User: The target is a resolvase/invertase-type recombinase catalytic domain-containing protein from Bacillota.

Target sequence: MEKYGYIRVSTKDQNPERQSAAFEKYGIRSENVYLDKASGKNFERPAYQKMLKMVKKGDVITIKSIDRLGRNYGEILDQWRFITKDLSAGIEVLDIIILFI

Starting antibody Fv: VH: EVKLVESGGGLVQPGGSLTLSCATSGFTFSDYNMYWVRQTPEKRLEWVAYIADDGSFQYYSDAVKGRFTISRDNAKNTLFLQMSRLKSEDTAVYYCARLGTGDKDYWGQGTSVTVSS VL: DVVMTQTPLSLPVSLGDQASISCRSSQSLVDSRGINNLHWYLQKPGQSPKLLIYKASNRASGVPDRFSGSGSGTDFTLKISRVEAEDLGVYFCSQNPLGIPFTFGGGTKLEIK

A model of the two together, with the target as the first chain:
């Protein structure tokens, strides 16, 4: 079982180091952390796509919030189903896990 | 000390508009997703809207979708709710809230909105 | 949609009594990790709601040990072992499976008989 972290930053006020530090405390190795920077005109997610190609059955993807999976709720649900059903992998959402721990 | 202070409520006629504000302090606002939750005169709690920490994603309850817009200004530590085409069923106390972080929830004191002809 | 049903709607008590409030959901609230995503809030008169119990049975910071939560799946109970005047108000159960949407029960008013 491998644990992956996905980071998306969309402004210069967000610090990817805080998300990386949280993932490390959660037990995610730095080589398994994938980062995308959103620009004002480009919503391509090359690191996300690379991460998905590495994910195998039983692996876990960790994100800060559910909105990291897409730009709208429909896309979020589509990615959730793809990861959990097609890849047979887990998703962990730090904001929800912290509340429930 | 975490503080959330809502303002901008008032009396408005059906079809009218209002913008609510929530001033925040005591935490790094840009790190947290934010919520609007309302409480009806019958004291029922209803989630209204959600906005991601960086403002890149918003989601609305079916009751307000298409009429309300949630937004944030992370430089000014302020959350907003723009309400349009208000209906009598939108009458409520509106709370700004920081929920789902593994700490305590934080709710403001609420601001009252009354939609009445 | 998940429907949250609280009973009773009103619960009159004497100070010092035990109180018990039920919350039932239309779907199981157990996630794949076995955690029940059910929470309890207390709203005292004139105040905003405050988190009381999270994940069915964990007391939030500063909550007295006379409050306890139990249950699993679809049936959950909040108990107060000895009611004090500061416990009066409206109790809500809630759930938030993905962080959105939040769903709240209709509330239970704890009041002096």
């Amino acid at each position: 079982m491998e644990k992956y972290g996905y980071i998306r930053v969309s402004t210069k006020d967000q610090n990817p180091e805080r998300q990386s530090a949280a993932f490390e405390k959660y037990g995610i190795r730095s080589e398994n952390v994938y980062l995308d920077k959103a620009s004002g005109k480009n919503f391509e997610r090359p690191a996300y796509q690379k991460m998905l190609k590495m994910v195998k059955k039983g692996d876990v993807i960790t994100i800060k919030s559910i909105d990291r999976l897409g730009r709208n709720y429909g896309e979020i649900l589509d990615q959730w189903r793809f990861i959990t059903k097609d890849l047979s992998a887990g998703i962990e959402v730090l904001d929800i896990i912290i509340l429930f721990i | 000390e975490v503080k959330l202070v809502e303002s901008g409520g008032g009396l408005v006629q059906p079809g009218g508009s209002l913008t609510l504000s929530c001033a925040t302090s005591g935490f790094t606002f840009s790190d947290y997703n934010m919520y609007w939750v309302r409480q009806t005169p019958e004291k029922r709690l209803e989630w209204v809207a959600y906005i991601a920490d960086d403002g890149s994603f918003q989601y609305y309850s079916d009751a307000v979708k298409g009429r309300f817009t949630i937004s944030r200004d992370n430089a000014k530590n302020t959350l907003f709710l723009q309400m349009s085409r208000l209906k009598s069923e939108d009458t409520a106390v509106y709370y700004c809230a920081r929920l789902g972080t593994g700490d305590k929830d934080y709710w403001g004191q609420g601001t009252s909105v009354t939609v009445s002809s | 949609d998940v429907v949250m049903t609280q009973t009773p709607l009103s619960l009159p008590v004497s100070l010092g009594d035990q109180a018990s409030i039920s919350c039932r959901s239309s779907q199981s609230l157990v996630d794949s990790r076995g955690i029940n995503n059910l929470h309890w809030y207390l709203q005292k008169p004139g105040q905003s709601p405050k988190l009381l119990i999270y994940k069915a049975s964990n007391r939030a910071s500063g909550v007295p040990d006379r409050f306890s939560g139990s249950g699993s799946g679809t049936d959950f109970t909040l108990k107060i072992s000895r009611v004090e005047a500061e416990d009066l108000g409206v109790y809500f159960c809630s759930q938030n499976p993905l962080g959105i949407p939040f769903t709240f029960g209709g509330g239970t008013k704890l009041e002096i008989k």

Reply: All structures and binding outcomes here are predicted, not measured.

User: Numbering sequentially along each chain, the first trial is heavy D53G/D54G in CDR-H2. Is its effect on affinity positive, negative, or null?

Reply: The starting design has no reliable pose, so its contacts are unknown. The predicted effect is negative. Removing both carboxylates yields no dependable pose to explain why, and the start remains the current lead.

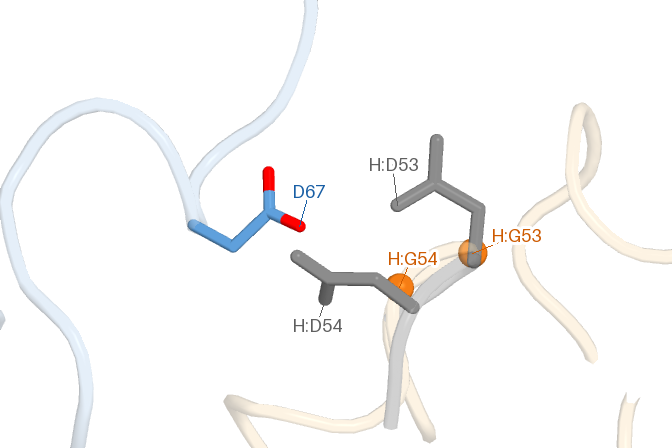
Heavy D53G/D54G near target D67, with the old binder overlaid on the new pose (old side chains gray, new orange, target residues blue). Throughout, dashed lines are the polar contacts of just the one model drawn; the text goes by what most predictions agree on, which may be fewer bonds.

User: Would heavy N33D with light R33A, in each chain's CDR1, change binding?

Reply: Yes, predicted binding is weaker. Both mutations make the binder more negative, but with the pose still uncertain, no contact accounts for the drop.

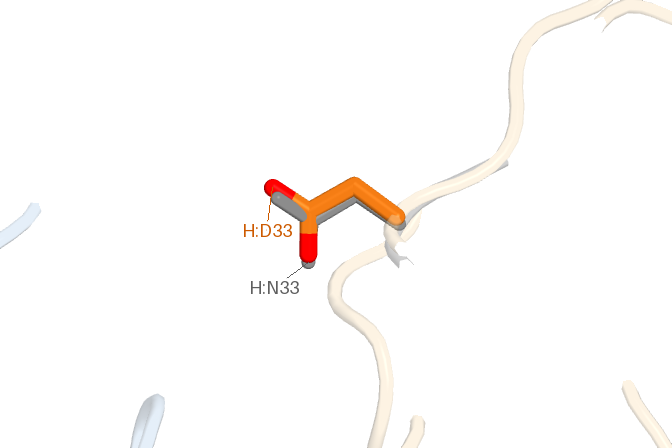
Heavy N33D, with the old binder overlaid on the new pose and no target residue near enough to draw.

User: Rate heavy Y59A/G100L, in CDR-H2 and CDR-H3: helps, hurts, or neutral?

Reply: It hurts in the prediction. One loop loses a ring and the other gains a hydrophobic side chain, without the binder settling into place.

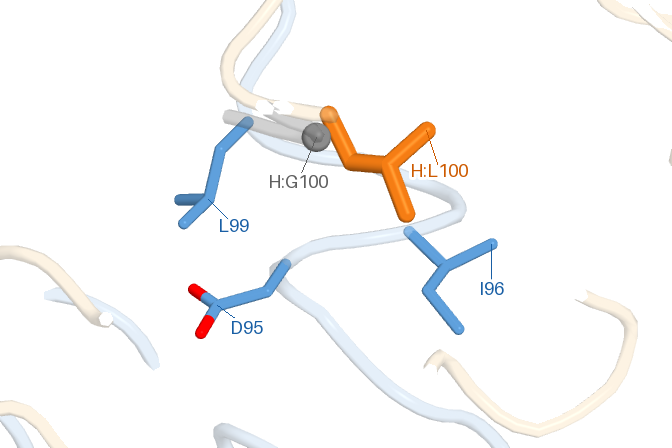
Heavy G100L beside target D95, I96 and L99.

User: With heavy G100L and light N96D, in CDR-L3, does the antibody bind more or less avidly?

Reply: Apparently neither; predicted binding is about the same. Heavy L100 grazes target D95, and light D96 makes no lasting contact. Neither mutation is kept.

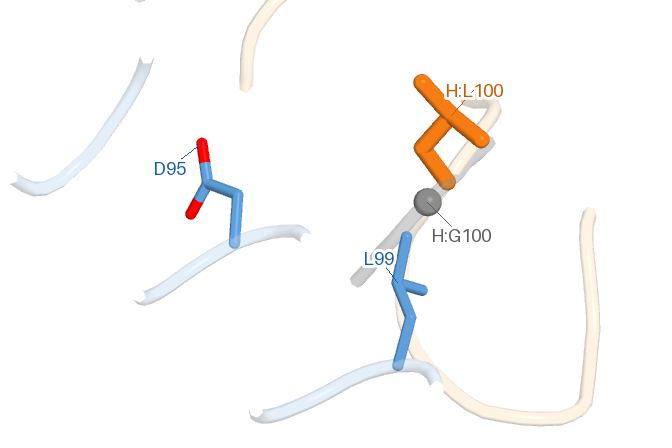
Heavy G100L beside target D95 and L99.

User: Is the effect of heavy N33E with light I35A, in CDR-L1, positive, negative, or null?

Reply: Negative, as computed, with no trustworthy pose. Both acids tried at heavy 33 accompany a decline, though neither is tested alone.

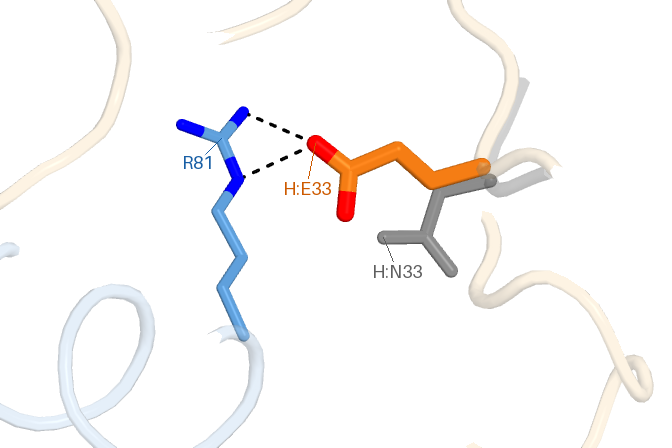
Heavy N33E near target R81, with the old binder overlaid on the new pose.

User: Would heavy F57Y/G100I, in CDR-H2 and CDR-H3, bind any differently from the current lead?

Reply: Yes, more weakly, by prediction. The added hydroxyl and branched side chain leave the pose unresolved and the cause unclear.

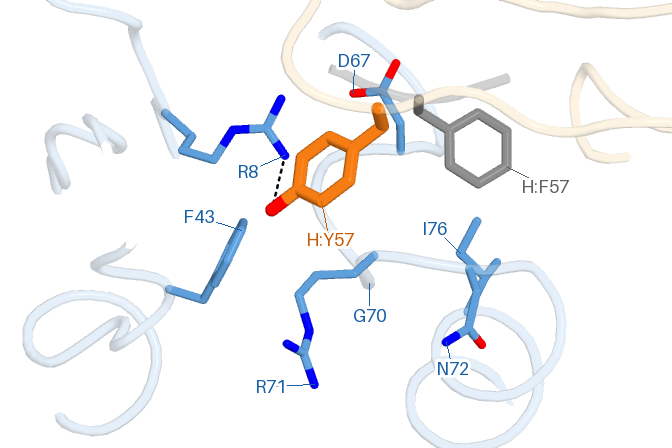
Heavy F57Y among target residues including D67, R71, N72 and I76.

User: Does heavy S56Y in CDR-H2, with light D31N in CDR-L1, help, hurt, or do neither?

Reply: It is predicted to help, and this becomes the current lead. A defined pose appears, with heavy Y56 resting against target S10 and hydrogen-bonding to the target's G40 backbone. Light N31 brushes target I96 and I97. Tyrosine's reach may supply an anchor, while losing a charge may suit those isoleucines; the trial cannot separate the two.

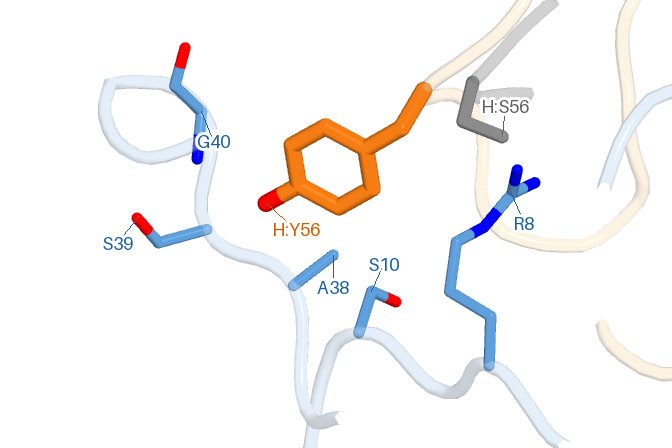
Heavy S56Y beside target R8, S10, A38, S39 and G40.

User: Heavy D31, in CDR-H1, lies against target R18, and heavy F57 against target D67, R71, N72 and I76. After heavy D31E/F57L, is binding more or less avid?

Reply: Less avid, the prediction suggests. Heavy E31 forms a salt bridge with target R18 and a backbone hydrogen bond to K64. Heavy L57 keeps target D67 and R71 and adds F43, but loses N72 and I76, while heavy Y59 moves from target Y73 to D67. The lost aromatic packing may outweigh the new polar contacts.

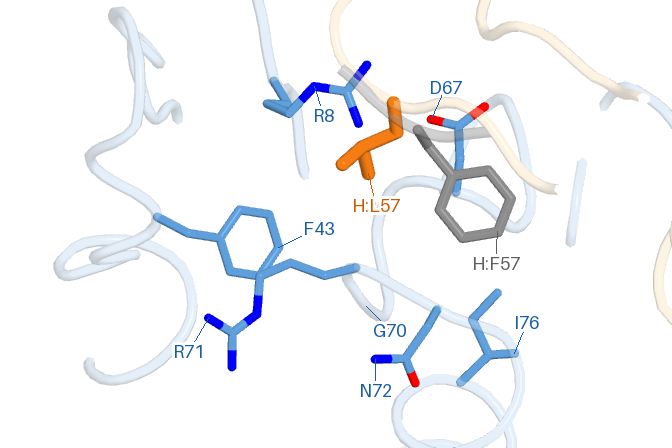
Heavy F57L among target residues including F43, D67, R71, N72 and I76.

User: Heavy G102, in CDR-H3, just reaches target L99, and light N96 has no stable contact. Is heavy G102Y with light N96G positive, negative, or null?

Reply: Strongly negative in the model, and the pose becomes unreliable. Glycine might loosen CDR-L3, or the tyrosine might fit poorly in these surroundings.

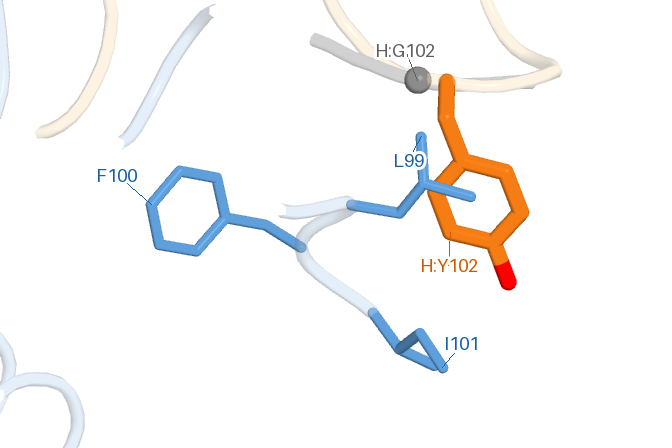
Heavy G102Y near target L99, F100 and I101, with the variant overlaid on the earlier pose.

User: Heavy D53 salt-bridges target K64 and R68. Light R33 salt-bridges target E92 and hydrogen-bonds to Y26. Would heavy D53W with light R33A alter binding?

Reply: Yes, it is expected to be far weaker, and no clear pose survives. Neither tryptophan nor alanine can replace those charge pairs, which probably matters.

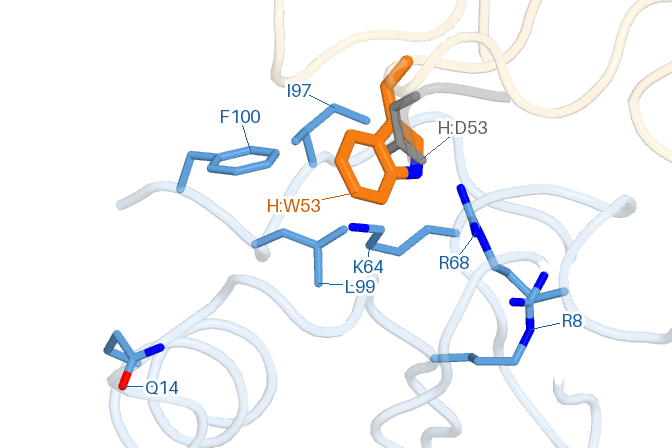
Heavy D53W with target residues including R8, Q14, K64 and R68.

User: Heavy Y56 contacts target S10 and G40, and light I35 leans on target I97. How does heavy Y56D with light I35F rate?

Reply: It hurts predicted binding and leaves the placement uncertain. Aspartate may be too short to replace the ring, and phenylalanine may crowd its site.

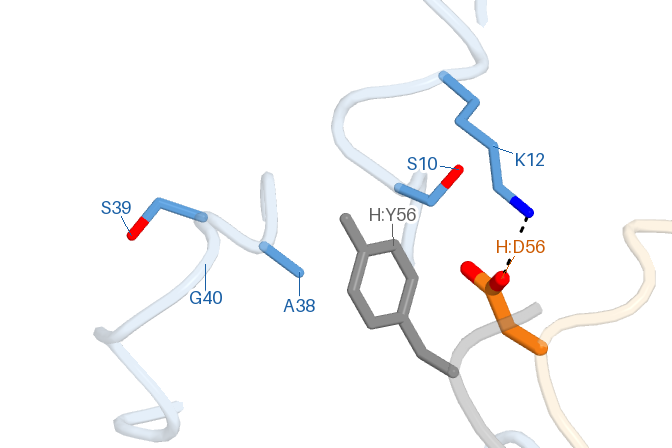
Heavy Y56D near target S10, K12, A38, S39 and G40.

User: Heavy D54 salt-bridges target R8, heavy Y56 meets target S10 and G40, heavy Y59 meets target Y73, and light framework Y54 meets target L99. After heavy D54Y/Y56F/Y59I with light Y54Q, is binding more or less avid?

Reply: Much less avid, as modelled, with no settled pose. A charge, a hydrogen-bonding hydroxyl and two packing rings disappear together, so no single loss can be blamed.

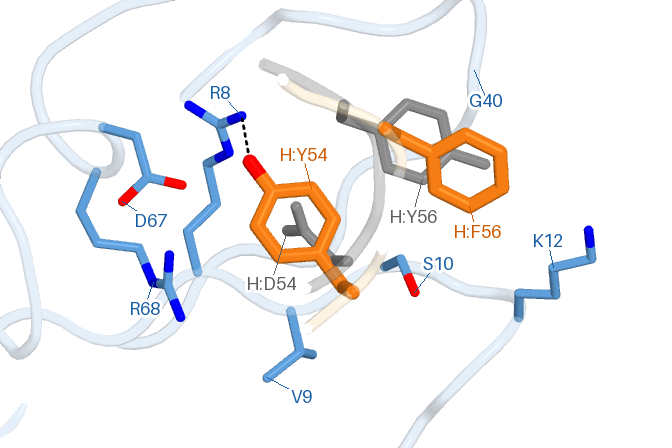
Heavy D54Y/Y56F with target residues including R8, S10, G40 and R68.

User: Heavy D54 pairs with target R8, and light L98, in CDR-L3, touches target W80. Is heavy D54S with light L98Y positive, negative, or null?

Reply: Negative, by prediction. Light Y98 keeps target W80 and adds I66, but heavy S54 trades the salt bridge for contact with target Q14. Heavy Y50 loses its hydrogen bond to target D67, and heavy D53 sits close to that same acid. Poorer electrostatics plausibly outweigh the extra packing.

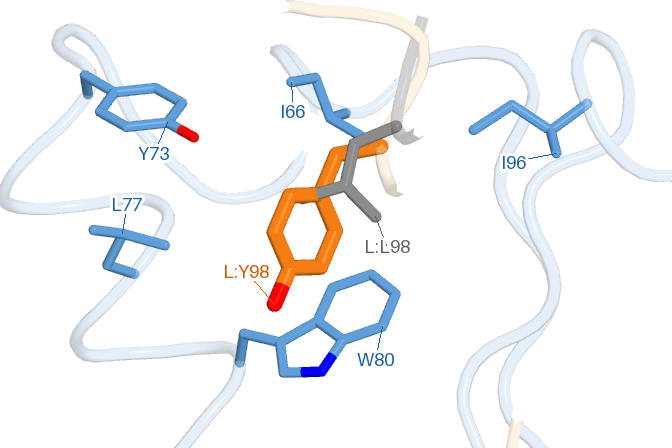
Light L98Y among target I66, Y73, L77, W80 and I96.

User: Heavy G100 and G102 skim target D95 and L99, respectively. Light N37 in CDR-L1 skims target I96, and light P101 in CDR-L3 has no consistent contact. Would heavy G100L/G102Y with light N37S/P101E bind differently?

Reply: Yes, more strongly in the prediction, and all four join the current lead. Heavy Y102 now packs against target L99, while heavy L100 and light E101 only graze target D95 and Y73. Light S37 has no lasting contact, and heavy N33 loses a hydrogen bond to target S65. Covering a leucine with a ring may help, but heavy G102Y fares badly alongside light N96G, so context seems to matter.

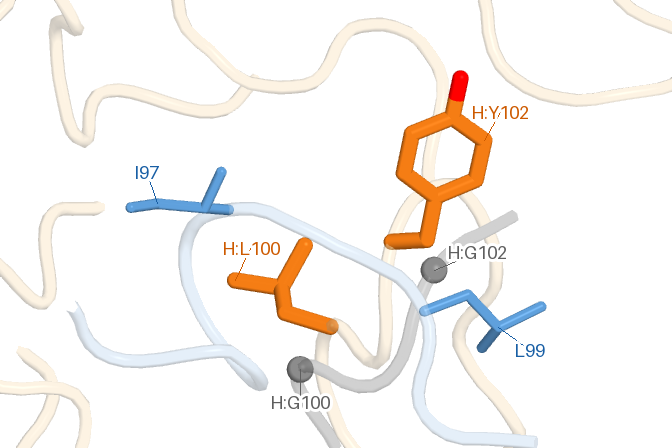
Heavy G100L/G102Y beside target I97 and L99.

User: Light V30 in CDR-L1 and A60 in CDR-L2 make no regular target contact. Rate light V30Q/A60F: helps, hurts, or neutral?

Reply: It helps, as computed, and both are carried forward. Neither new residue engages the target consistently. However, heavy Y102 gains packing against target L94 and two hydrogen bonds to D95, one between backbones, while light R33 loses its bridge to target E92. The benefit looks indirect, by a route the contacts do not reveal.

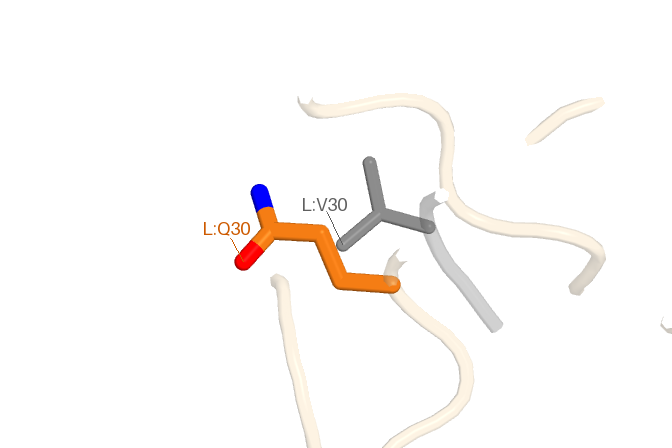
Light V30Q, with no target residue near enough to draw.

User: Heavy Y56 now rests on target R8 and A38, and light I100, in CDR-L3, on target I66 and Y73. After heavy Y56D with light I100L, is binding more or less avid?

Reply: Far less avid, the model suggests. Light L100 keeps both partners, but heavy D56 only brushes target S10. The pose shifts: light Y54 gains target I97, but heavy D54 loses its bridge to target R8, and light R33 loses target L99 and I101. The tyrosine may have been bracing the wider interface.

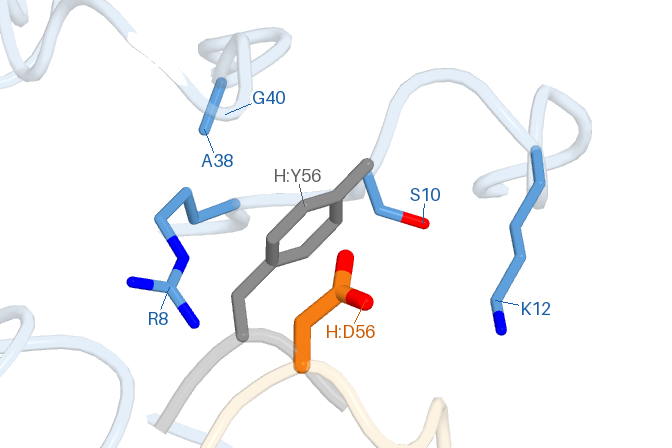
Heavy Y56D near target R8, S10, K12, A38 and G40.

User: In the current lead, heavy D54 salt-bridges target R8 and light E101 grazes target Y73. Is heavy D54S with light E101R positive, negative, or null?

Reply: Strongly negative for predicted affinity. Light R101 settles against target Y73, and light R33 regains target E92. But heavy S54 merely skims target S10, heavy T101 and Y102 lose packing against target D95, and light S32 loses its hydrogen bond to the target's I101 backbone. The missing R8 bridge is a likely contributor, though the charge reversal could also matter.

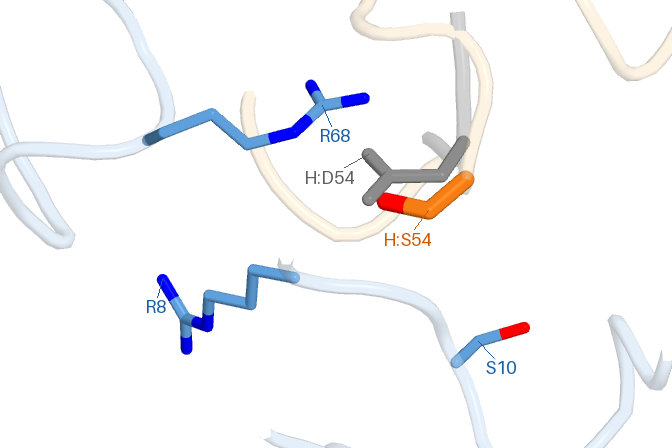
Heavy D54S near target R8, S10 and R68.

User: Which design is best overall?

Reply: The one carrying heavy S56Y/G100L/G102Y and light V30Q/D31N/N37S/A60F/P101E. It is predicted to bind far better than the start, with a confidently modelled interface.

Final sequence: VH: EVKLVESGGGLVQPGGSLTLSCATSGFTFSDYNMYWVRQTPEKRLEWVAYIADDGYFQYYSDAVKGRFTISRDNAKNTLFLQMSRLKSEDTAVYYCARLLTYDKDYWGQGTSVTVSS VL: DVVMTQTPLSLPVSLGDQASISCRSSQSLQNSRGINSLHWYLQKPGQSPKLLIYKASNRFSGVPDRFSGSGSGTDFTLKISRVEAEDLGVYFCSQNPLGIEFTFGGGTKLEIK

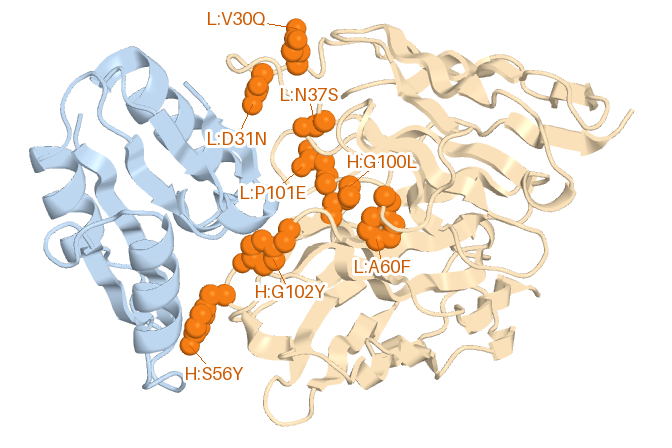
The final complex, with the target pale blue, the binder pale orange and side chains that differ from the start as orange spheres.

User: What does this target want from a binder?

Reply: The predictions favor acids facing its basic residues: heavy D31 against target R18, heavy D53 against target K64 and R68, and heavy D54 against target R8. They also favor aromatic packing, with heavy Y56 on target R8 and A38, heavy F57 on target D67, R71, N72 and I76, and heavy Y59 on target Y73. Heavy Y50 and Y102 combine packing with hydrogen bonds at target D67 and D95, respectively.

The light chain covers hydrophobic surface, with aliphatic I35, L98 and I100 meeting target I98, F100, and the I66 and Y73 pair, respectively. Light R33 lies along target L99 and I101, while polar light S32 and K55 hydrogen-bond to the target's backbone.

The predictions argue against removing the acids at heavy 53 and 54, or the rings at heavy 56, 57 and 59, even when new contacts appear elsewhere. Because every trial combines mutations, each single-position preference remains an inference.